# Substitutions in a minibinder against a Flavobacterium T9SS sorting domain protein

The target was the T9SS type A sorting domain-containing protein from Flavobacterium hydrocarbonoxydans, possibly a single domain of it.

Target sequence: MTTKDGQVLQTCNTQLTLKSSYEAKLYPNPVQPGQTITVEADFPAEELETLQISIYSLSGKLIKTLKTSTSKTEIALPQATEGSTYLVLLQTANIKKSLKVIVNK

Starting binder sequence: SNMLNRLKREAREEQAKVRAEFKERMRGVREEEAIENAESEVYKILVKIERKKLAKNNASEDETDELMMLVAFLAQDVKVALQQ

Predicted structure:
Amino acid sequence: MTTKDGQVLQTCNTQLTLKSSYEAKLYPNPVQPGQTITVEADFPAEELETLQISIYSLSGKLIKTLKTSTSKTEIALPQATEGSTYLVLLQTANIKKSLKVIVNK
Amino acid sequence: SNMLNRLKREAREEQAKVRAEFKERMRGVREEEAIENAESEVYKILVKIERKKLAKNNASEDETDELMMLVAFLAQDVKVALQQ
């Protein structure tokens, strides 16, 4: 390895570039209309204390918002949402994550 | 990538303008009611603006999803800012 500037080493040392501890997933995806989804947030416990989950349609409607403190949250989707794509946003004091869910026709 | 970065920057600028307009329209309205509706109303306005830009630029599905995710966060940030 050739010698590098100290600036490069500082950049490589930031934990924010790894982000491996901030994973989120959603299932089932696709989901059937009227069924629940599970949102999993692999976040530090102190971040989970402020977790807010919001669901948006792509057409401009806020479907649901809720606060939770757990790593797994079950969310009921309205039955009138068939054949649609929704954005599921997870936000804490320091974490923003987004997921996409597809509701079957 | 340069198109998506430009659209993201423009969306942040538009959010500030929409937030300022919304705050002015809500002058004299009960604060709790304005805050409760702010996220939904700002999101609706921004989505309309940004979808026109995406169509004009022939954005891919992935680019559309990414911009719409940002727009949703921008609308949420307006609600937080109004609560201060």

All structures and binding outcomes described here were computed by a prediction model, and none was measured.

## The binder's second and third helices

The first mutant, Y43L/M69F/D77R, changed one position in binder helix 2 and two in helix 3. Its template, the design it was built on and compared with, was the starting binder, whose contacts were unknown because it had no reliable placement on the target. The mutant was a poorer predicted binder. It could not be placed either, leaving no structural explanation.

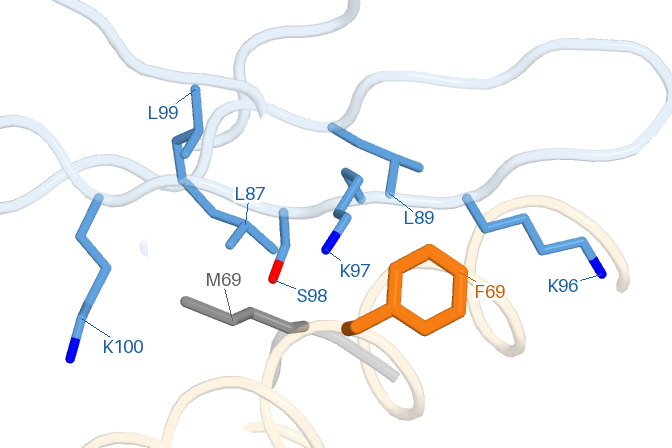
M69F near target L87, L89 and K96–K100, with the old side chain in gray, the new one in orange and target residues in blue. Only one of the repeated predictions is pictured each time, with dashes for its possible hydrogen bonds; the text follows the consensus of the predictions, so the two can differ.

E39Q/F73Q replaced an acid in helix 2 and an aromatic ring in helix 3, neither with known contacts, by neutral amides. The predicted effect was negative. The binder's position remained uncertain, so the cause was unclear.

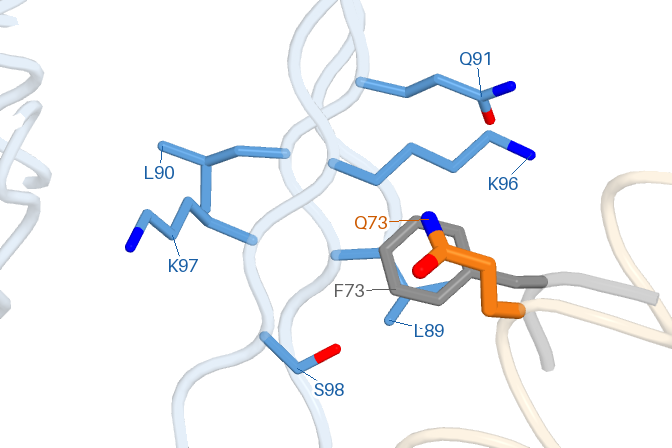
F73Q with target L89–Q91 and K96–S98.

K44H/F73L put histidine in helix 2 and kept position 73 hydrophobic but smaller, again at sites with no established partners. This mutant was expected to be a weaker binder. It too lacked a dependable binding mode, and the starting design remained the template.

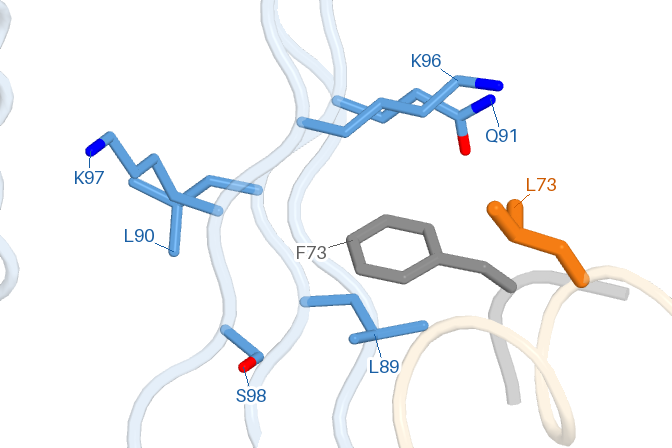
F73L beside target L89–Q91 and K96–S98.

E39R/Q76H reversed the charge at position 39 and exchanged an amide for an imidazole ring in helix 3. Neither original residue had assignable contacts. The pair was predicted to improve binding greatly, and the mutant became the template.

The binder now had a well-defined position. Its R39 lay against target Y56 and hydrogen-bonded to the backbone of target G60, while its H76 hydrogen-bonded to target Y56 and Q91 and rested on target L89. Arginine can lie along an aromatic ring while donating a hydrogen bond, and histidine combines a flat face with polar nitrogens. Together they may have anchored both helices around the target tyrosine, though their separate contributions were unknown.

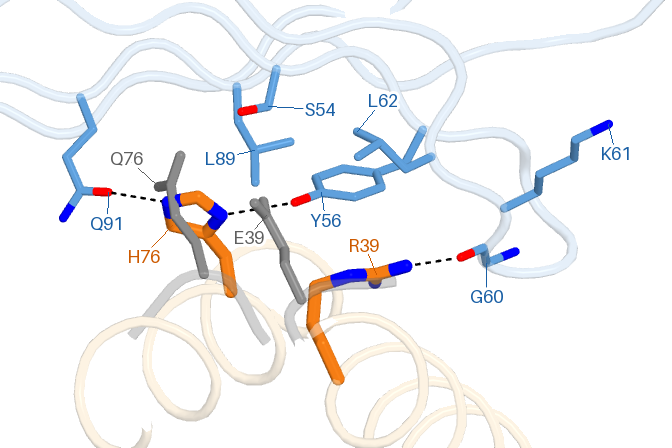
Q76H and E39R with target Y56, G60, L62, L89 and Q91.

## The target's S98–K100 strand and L58–G60 loop

D65S/M69Y altered two residues in helix 3. Binder D65 had touched target K100 and formed a salt bridge with it, and binder M69 had lain against target S98 and L99. The mutant was a far poorer predicted binder, with no trustworthy placement. Serine could not supply the charge pairing, and a rigid tyrosine may have fitted the strand less well than flexible methionine.

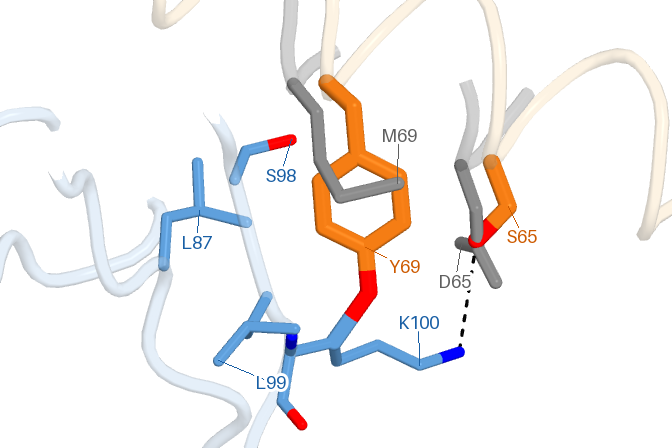
M69Y and D65S with target L87, S98, L99 and K100.

Y43R/D65L/F73M involved both helices. Binder Y43 had covered the target's L58–G60 loop and hydrogen-bonded to the L58 backbone, binder D65 had paired with target K100, and binder F73 had spread over target L89, Q91 and K96–S98. The substitutions were expected to hurt considerably. No new contacts could be assigned, but giving up both rings and a salt bridge plausibly removed too much support at once.

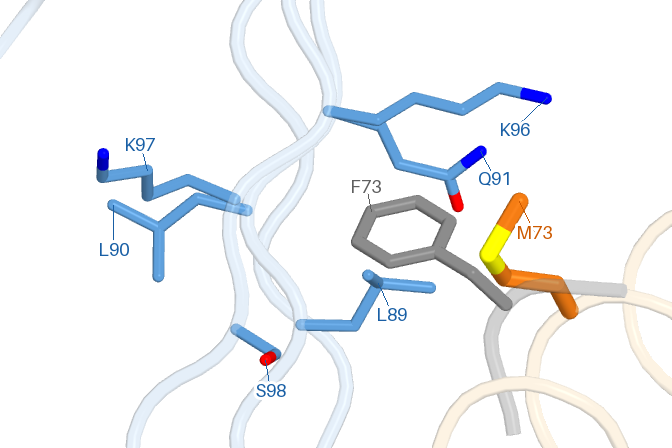
F73M with target L89–Q91 and K96–S98.

In Y43M/H76N, methionine replaced the tyrosine on the target loop, and asparagine replaced the histidine that touched target Y56, L89 and Q91. The predicted effect was negative. Binder M43 reached only target G60, and binder N76 kept only the hydrogen bond to target Q91. The smaller side chains probably covered too little surface, and the hydrogen bonds to target Y56 and the L58 backbone were gone.

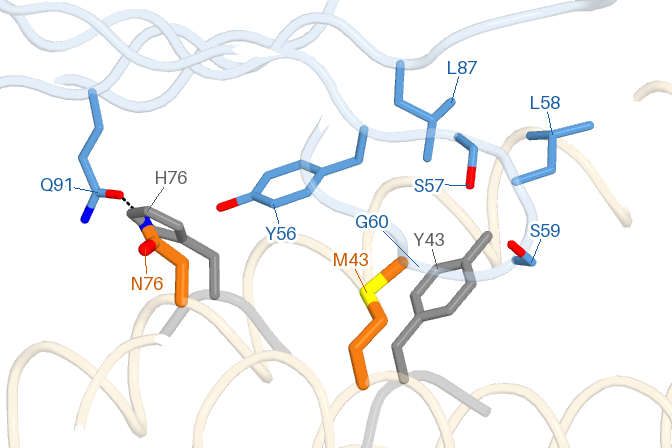
Y43M and H76N with target Y56–G60, L87 and Q91.

Y43F/M69L/F73E removed the hydroxyl from the ring on the target loop, exchanged the methionine over target S98 and L99 for leucine, and put an acid in place of the ring over target L89, Q91 and K96–S98. This mutant was expected to be a much stronger binder and became the template, retaining R39 and H76.

The binder shifted on the target. Its F43 rested on target S59 and G60, without the former backbone hydrogen bond. Its L69 nestled among target L58, T85, L87 and K100, and its E73 formed a salt bridge with target K96 while still touching target L89. Binder E66 took over the salt bridge to target K100 from binder D65, which now touched target L58. Binder H76 gained packing against target Y56 but lost its hydrogen bond to target Q91, and binder A72 left target L89.

The likely advantage was a leucine seated among target leucines, flanked by acids paired with lysines. No substitution could be credited alone.

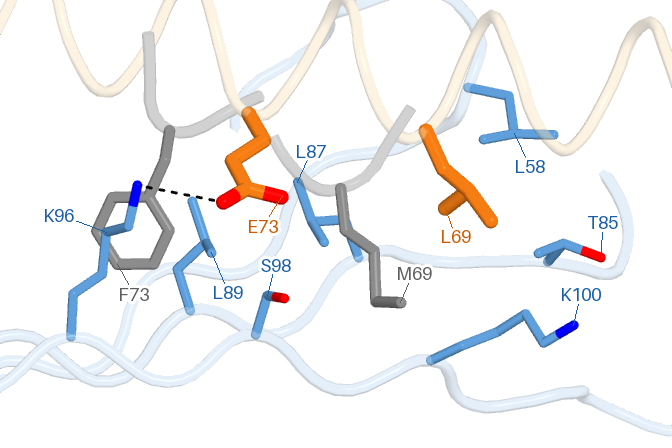
F73E and M69L with target L58, T85, L87, L89, K96 and K100.

## The surface from target Y56 and L62 to K96

E36N/R39M changed neighboring turns of helix 2, where binder E36 had touched target L62 and binder R39 had engaged target Y56 and the G60 backbone. The mutant was predicted to impair binding severely, and its location became uncertain. Methionine has a long chain but cannot donate arginine's side-chain hydrogen bond, which may have mattered alongside the shortening at position 36.

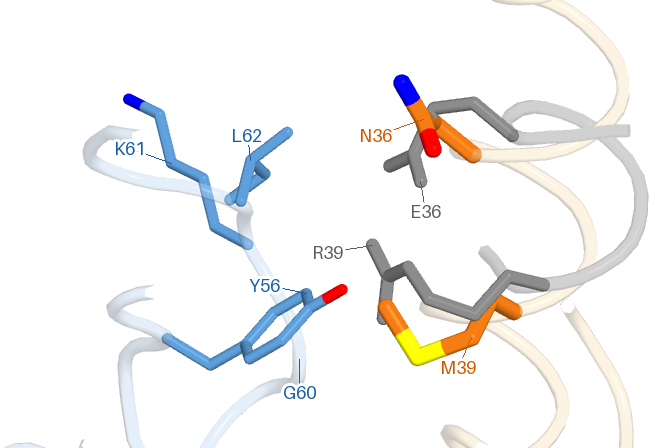
R39M and E36N with target Y56, G60, K61 and L62.

F43W/L69M/E73Y enlarged the ring on target S59 and G60, restored methionine in place of the leucine among target L58, T85, L87 and K100, and replaced the acid touching target L89 and K96. The result was a far poorer predicted binder.

Binder W43 reached the same residues as phenylalanine had. Binder M69 missed target T85, and binder Y73 kept target L89 but had no salt bridge to target K96. Binder D65 also left target L58, although binder H76 regained its hydrogen bond to target Q91. The lost charge pair and altered fit at position 69 were plausible causes.

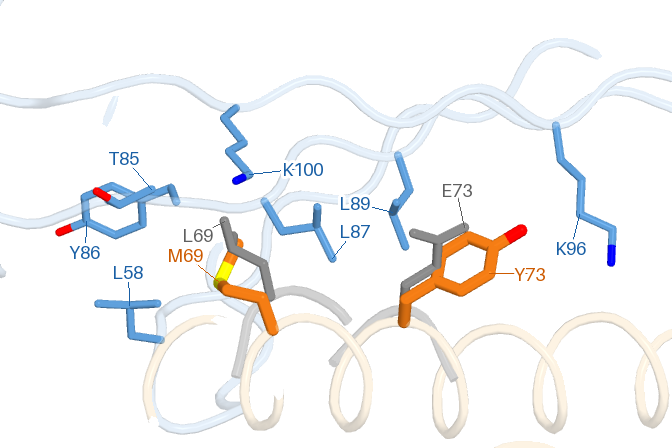
L69M and E73Y with target L58, T85, L87, L89, K96 and K100.

F43I/D65Q put a branched side chain in place of the ring on target S59 and G60, and an amide in place of the acid touching target L58. The predicted effect was strongly negative.

Binder I43 met target Y56 and G60, and binder Q65 only grazed target T85. Binder V47 gained contact with target S59, and binder H76 a hydrogen bond to target Q91. However, binder E66 and E73 lost their salt bridges to target K100 and K96, although neither had been substituted. A change in how the helices sat may have cost these pairings.

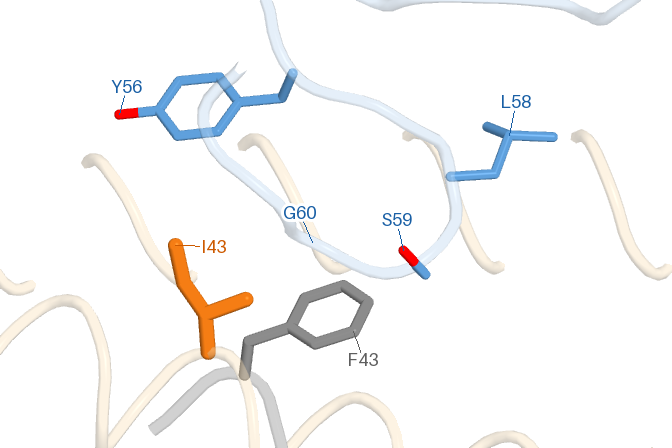
F43I with target Y56, L58, S59 and G60.

R39F/E73R replaced the arginine at target Y56 and G60 and reversed the charge of the glutamate paired with target K96. The mutant was expected to be a much weaker binder, and no reliable complex emerged. Phenylalanine could not hydrogen-bond to the loop backbone, and arginine at position 73 was probably repelled by the target lysine.

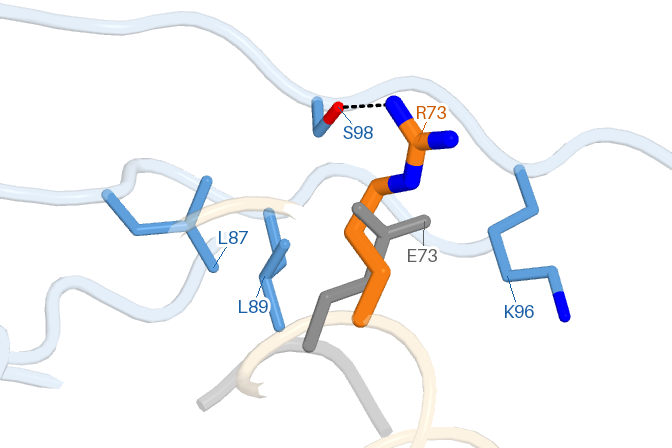
E73R with target L87, L89, K96 and S98.

## The target's leucine patch and its surroundings

F43E/L69V/E73I changed the binder residues facing, respectively, the target loop, the patch around target L58 and L87, and target L89 and K96. It was predicted to impair binding sharply. The contacts could not be resolved. Valine may have been too short for the patch, isoleucine could not pair with lysine, and glutamate offered the loop no flat face.

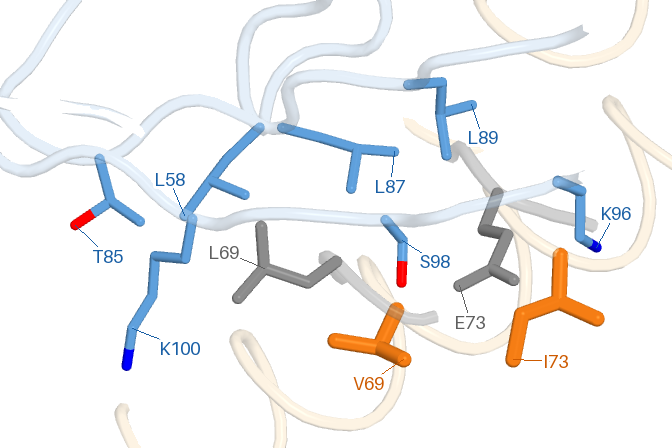
L69V and E73I, laid onto the template's pose, with target L58, T85, L87, L89, K96 and K100.

L69F/E73Q enlarged the residue in the target's leucine patch and neutralized the partner of target K96 with little change in shape. These substitutions were expected to hurt badly, and the binder lost its defined position. Crowding by the ring, the missing charge, or both could have been responsible.

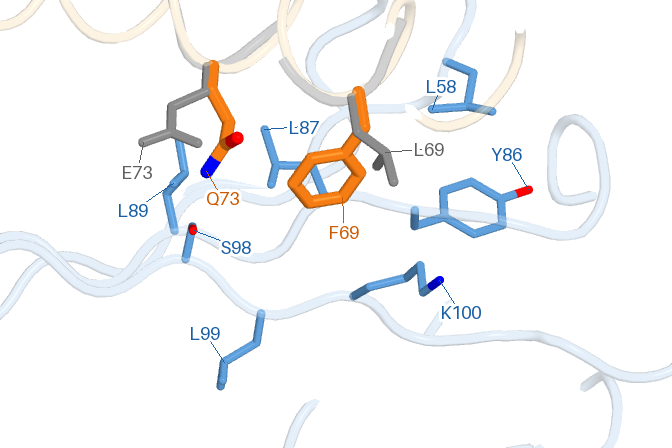
L69F and E73Q, overlaid on the template's pose, with target L58, L87, L89 and K100.

R39E/L69K returned the starting glutamate to the site touching target Y56 and G60, and put lysine where leucine had met target L58, T85, L87 and K100. The mutant was a much poorer predicted binder and could not be positioned with confidence. Glutamate could not stand in as a hydrogen-bond donor, and lysine would probably have brought positive charge into a greasy patch beside target K100.

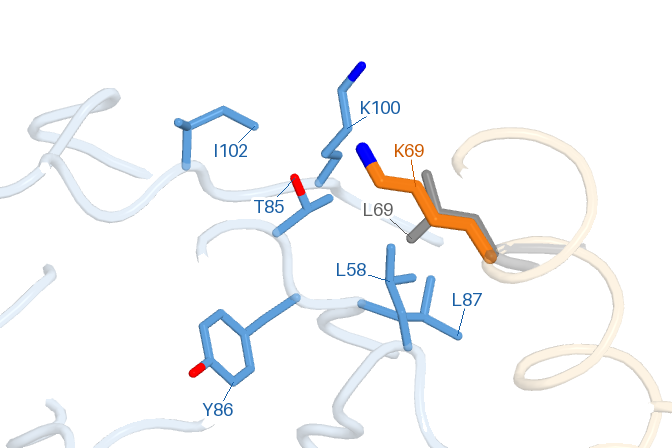
L69K, superimposed on the template's pose, with target L58, T85, L87 and K100.

F43V/E73M shrank the residue on target S59 and G60 and made the one facing target L89 and K96 nonpolar. The predicted effect was heavily negative, with no dependable binding mode. Methionine might still have touched the target leucine but could not form the salt bridge, and valine likely covered less of the loop.

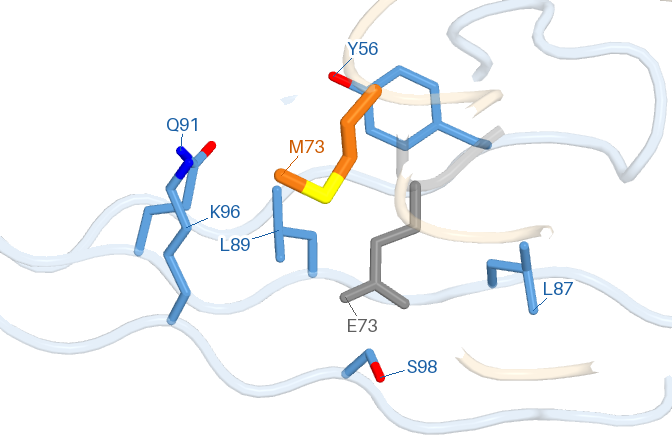
E73M with target Y56, L87, L89, Q91 and K96.

D65E/E66L/E73D lengthened the acid touching target L58, removed the one paired with target K100, and shortened the one paired with target K96. This mutant was expected to be a far weaker binder, and its placement was unresolved. Leucine ruled out a salt bridge from position 66, while aspartate at position 73 may have lacked the necessary reach.

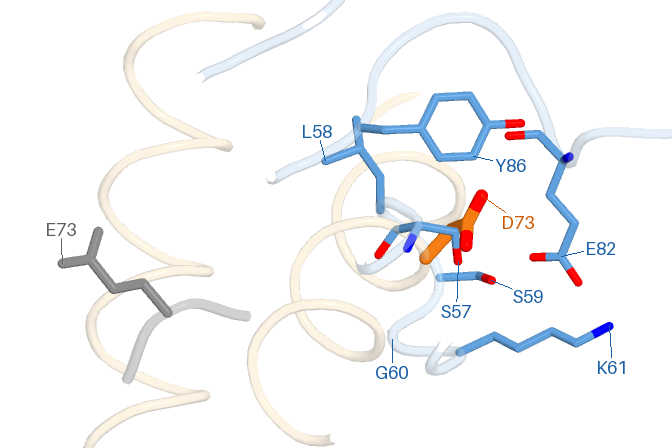
E73D, laid onto the template's pose, with target S57–K61, E82 and Y86.

## What the target wants from a binder

The best design carried E39R/Y43F/M69L/F73E/Q76H. It was a far better predicted binder than the start and had a confidently modelled interface.

Final binder sequence: SNMLNRLKREAREEQAKVRAEFKERMRGVREEEAIENARSEVFKILVKIERKKLAKNNASEDETDELMLLVAELAHDVKVALQQ

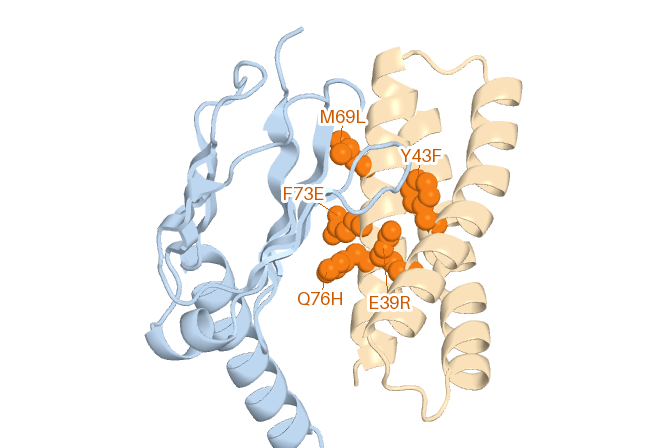
The final complex, with the target in pale blue, the binder in pale orange and side chains that differ from the start as orange spheres.

On helix 2, the predictions favored arginine at position 39, lying on target Y56 and hydrogen-bonding to the target G60 backbone, and phenylalanine at 43, covering target S59 and G60. Binder E36 added contact with target L62.

On helix 3, they favored leucine at 69 for the patch formed by target L58, T85, L87 and K100, and histidine at 76 to pack against target Y56 and L89 and hydrogen-bond to the tyrosine. Acids matched the target's lysines: binder E66 paired with target K100, and binder E73 and D77 with target K96. Binder D65 touched target L58, and binder V80 touched target Q91.

The predictions argued against nonpolar or acidic residues at binder position 39, non-aromatic residues at 43, and smaller, aromatic or charged residues at 69. They also disfavored replacing D65 or H76, or removing, reversing or shortening the acids facing the target lysines. Every mutant combined substitutions, so these preferences were inferred from combinations and were not established one position at a time.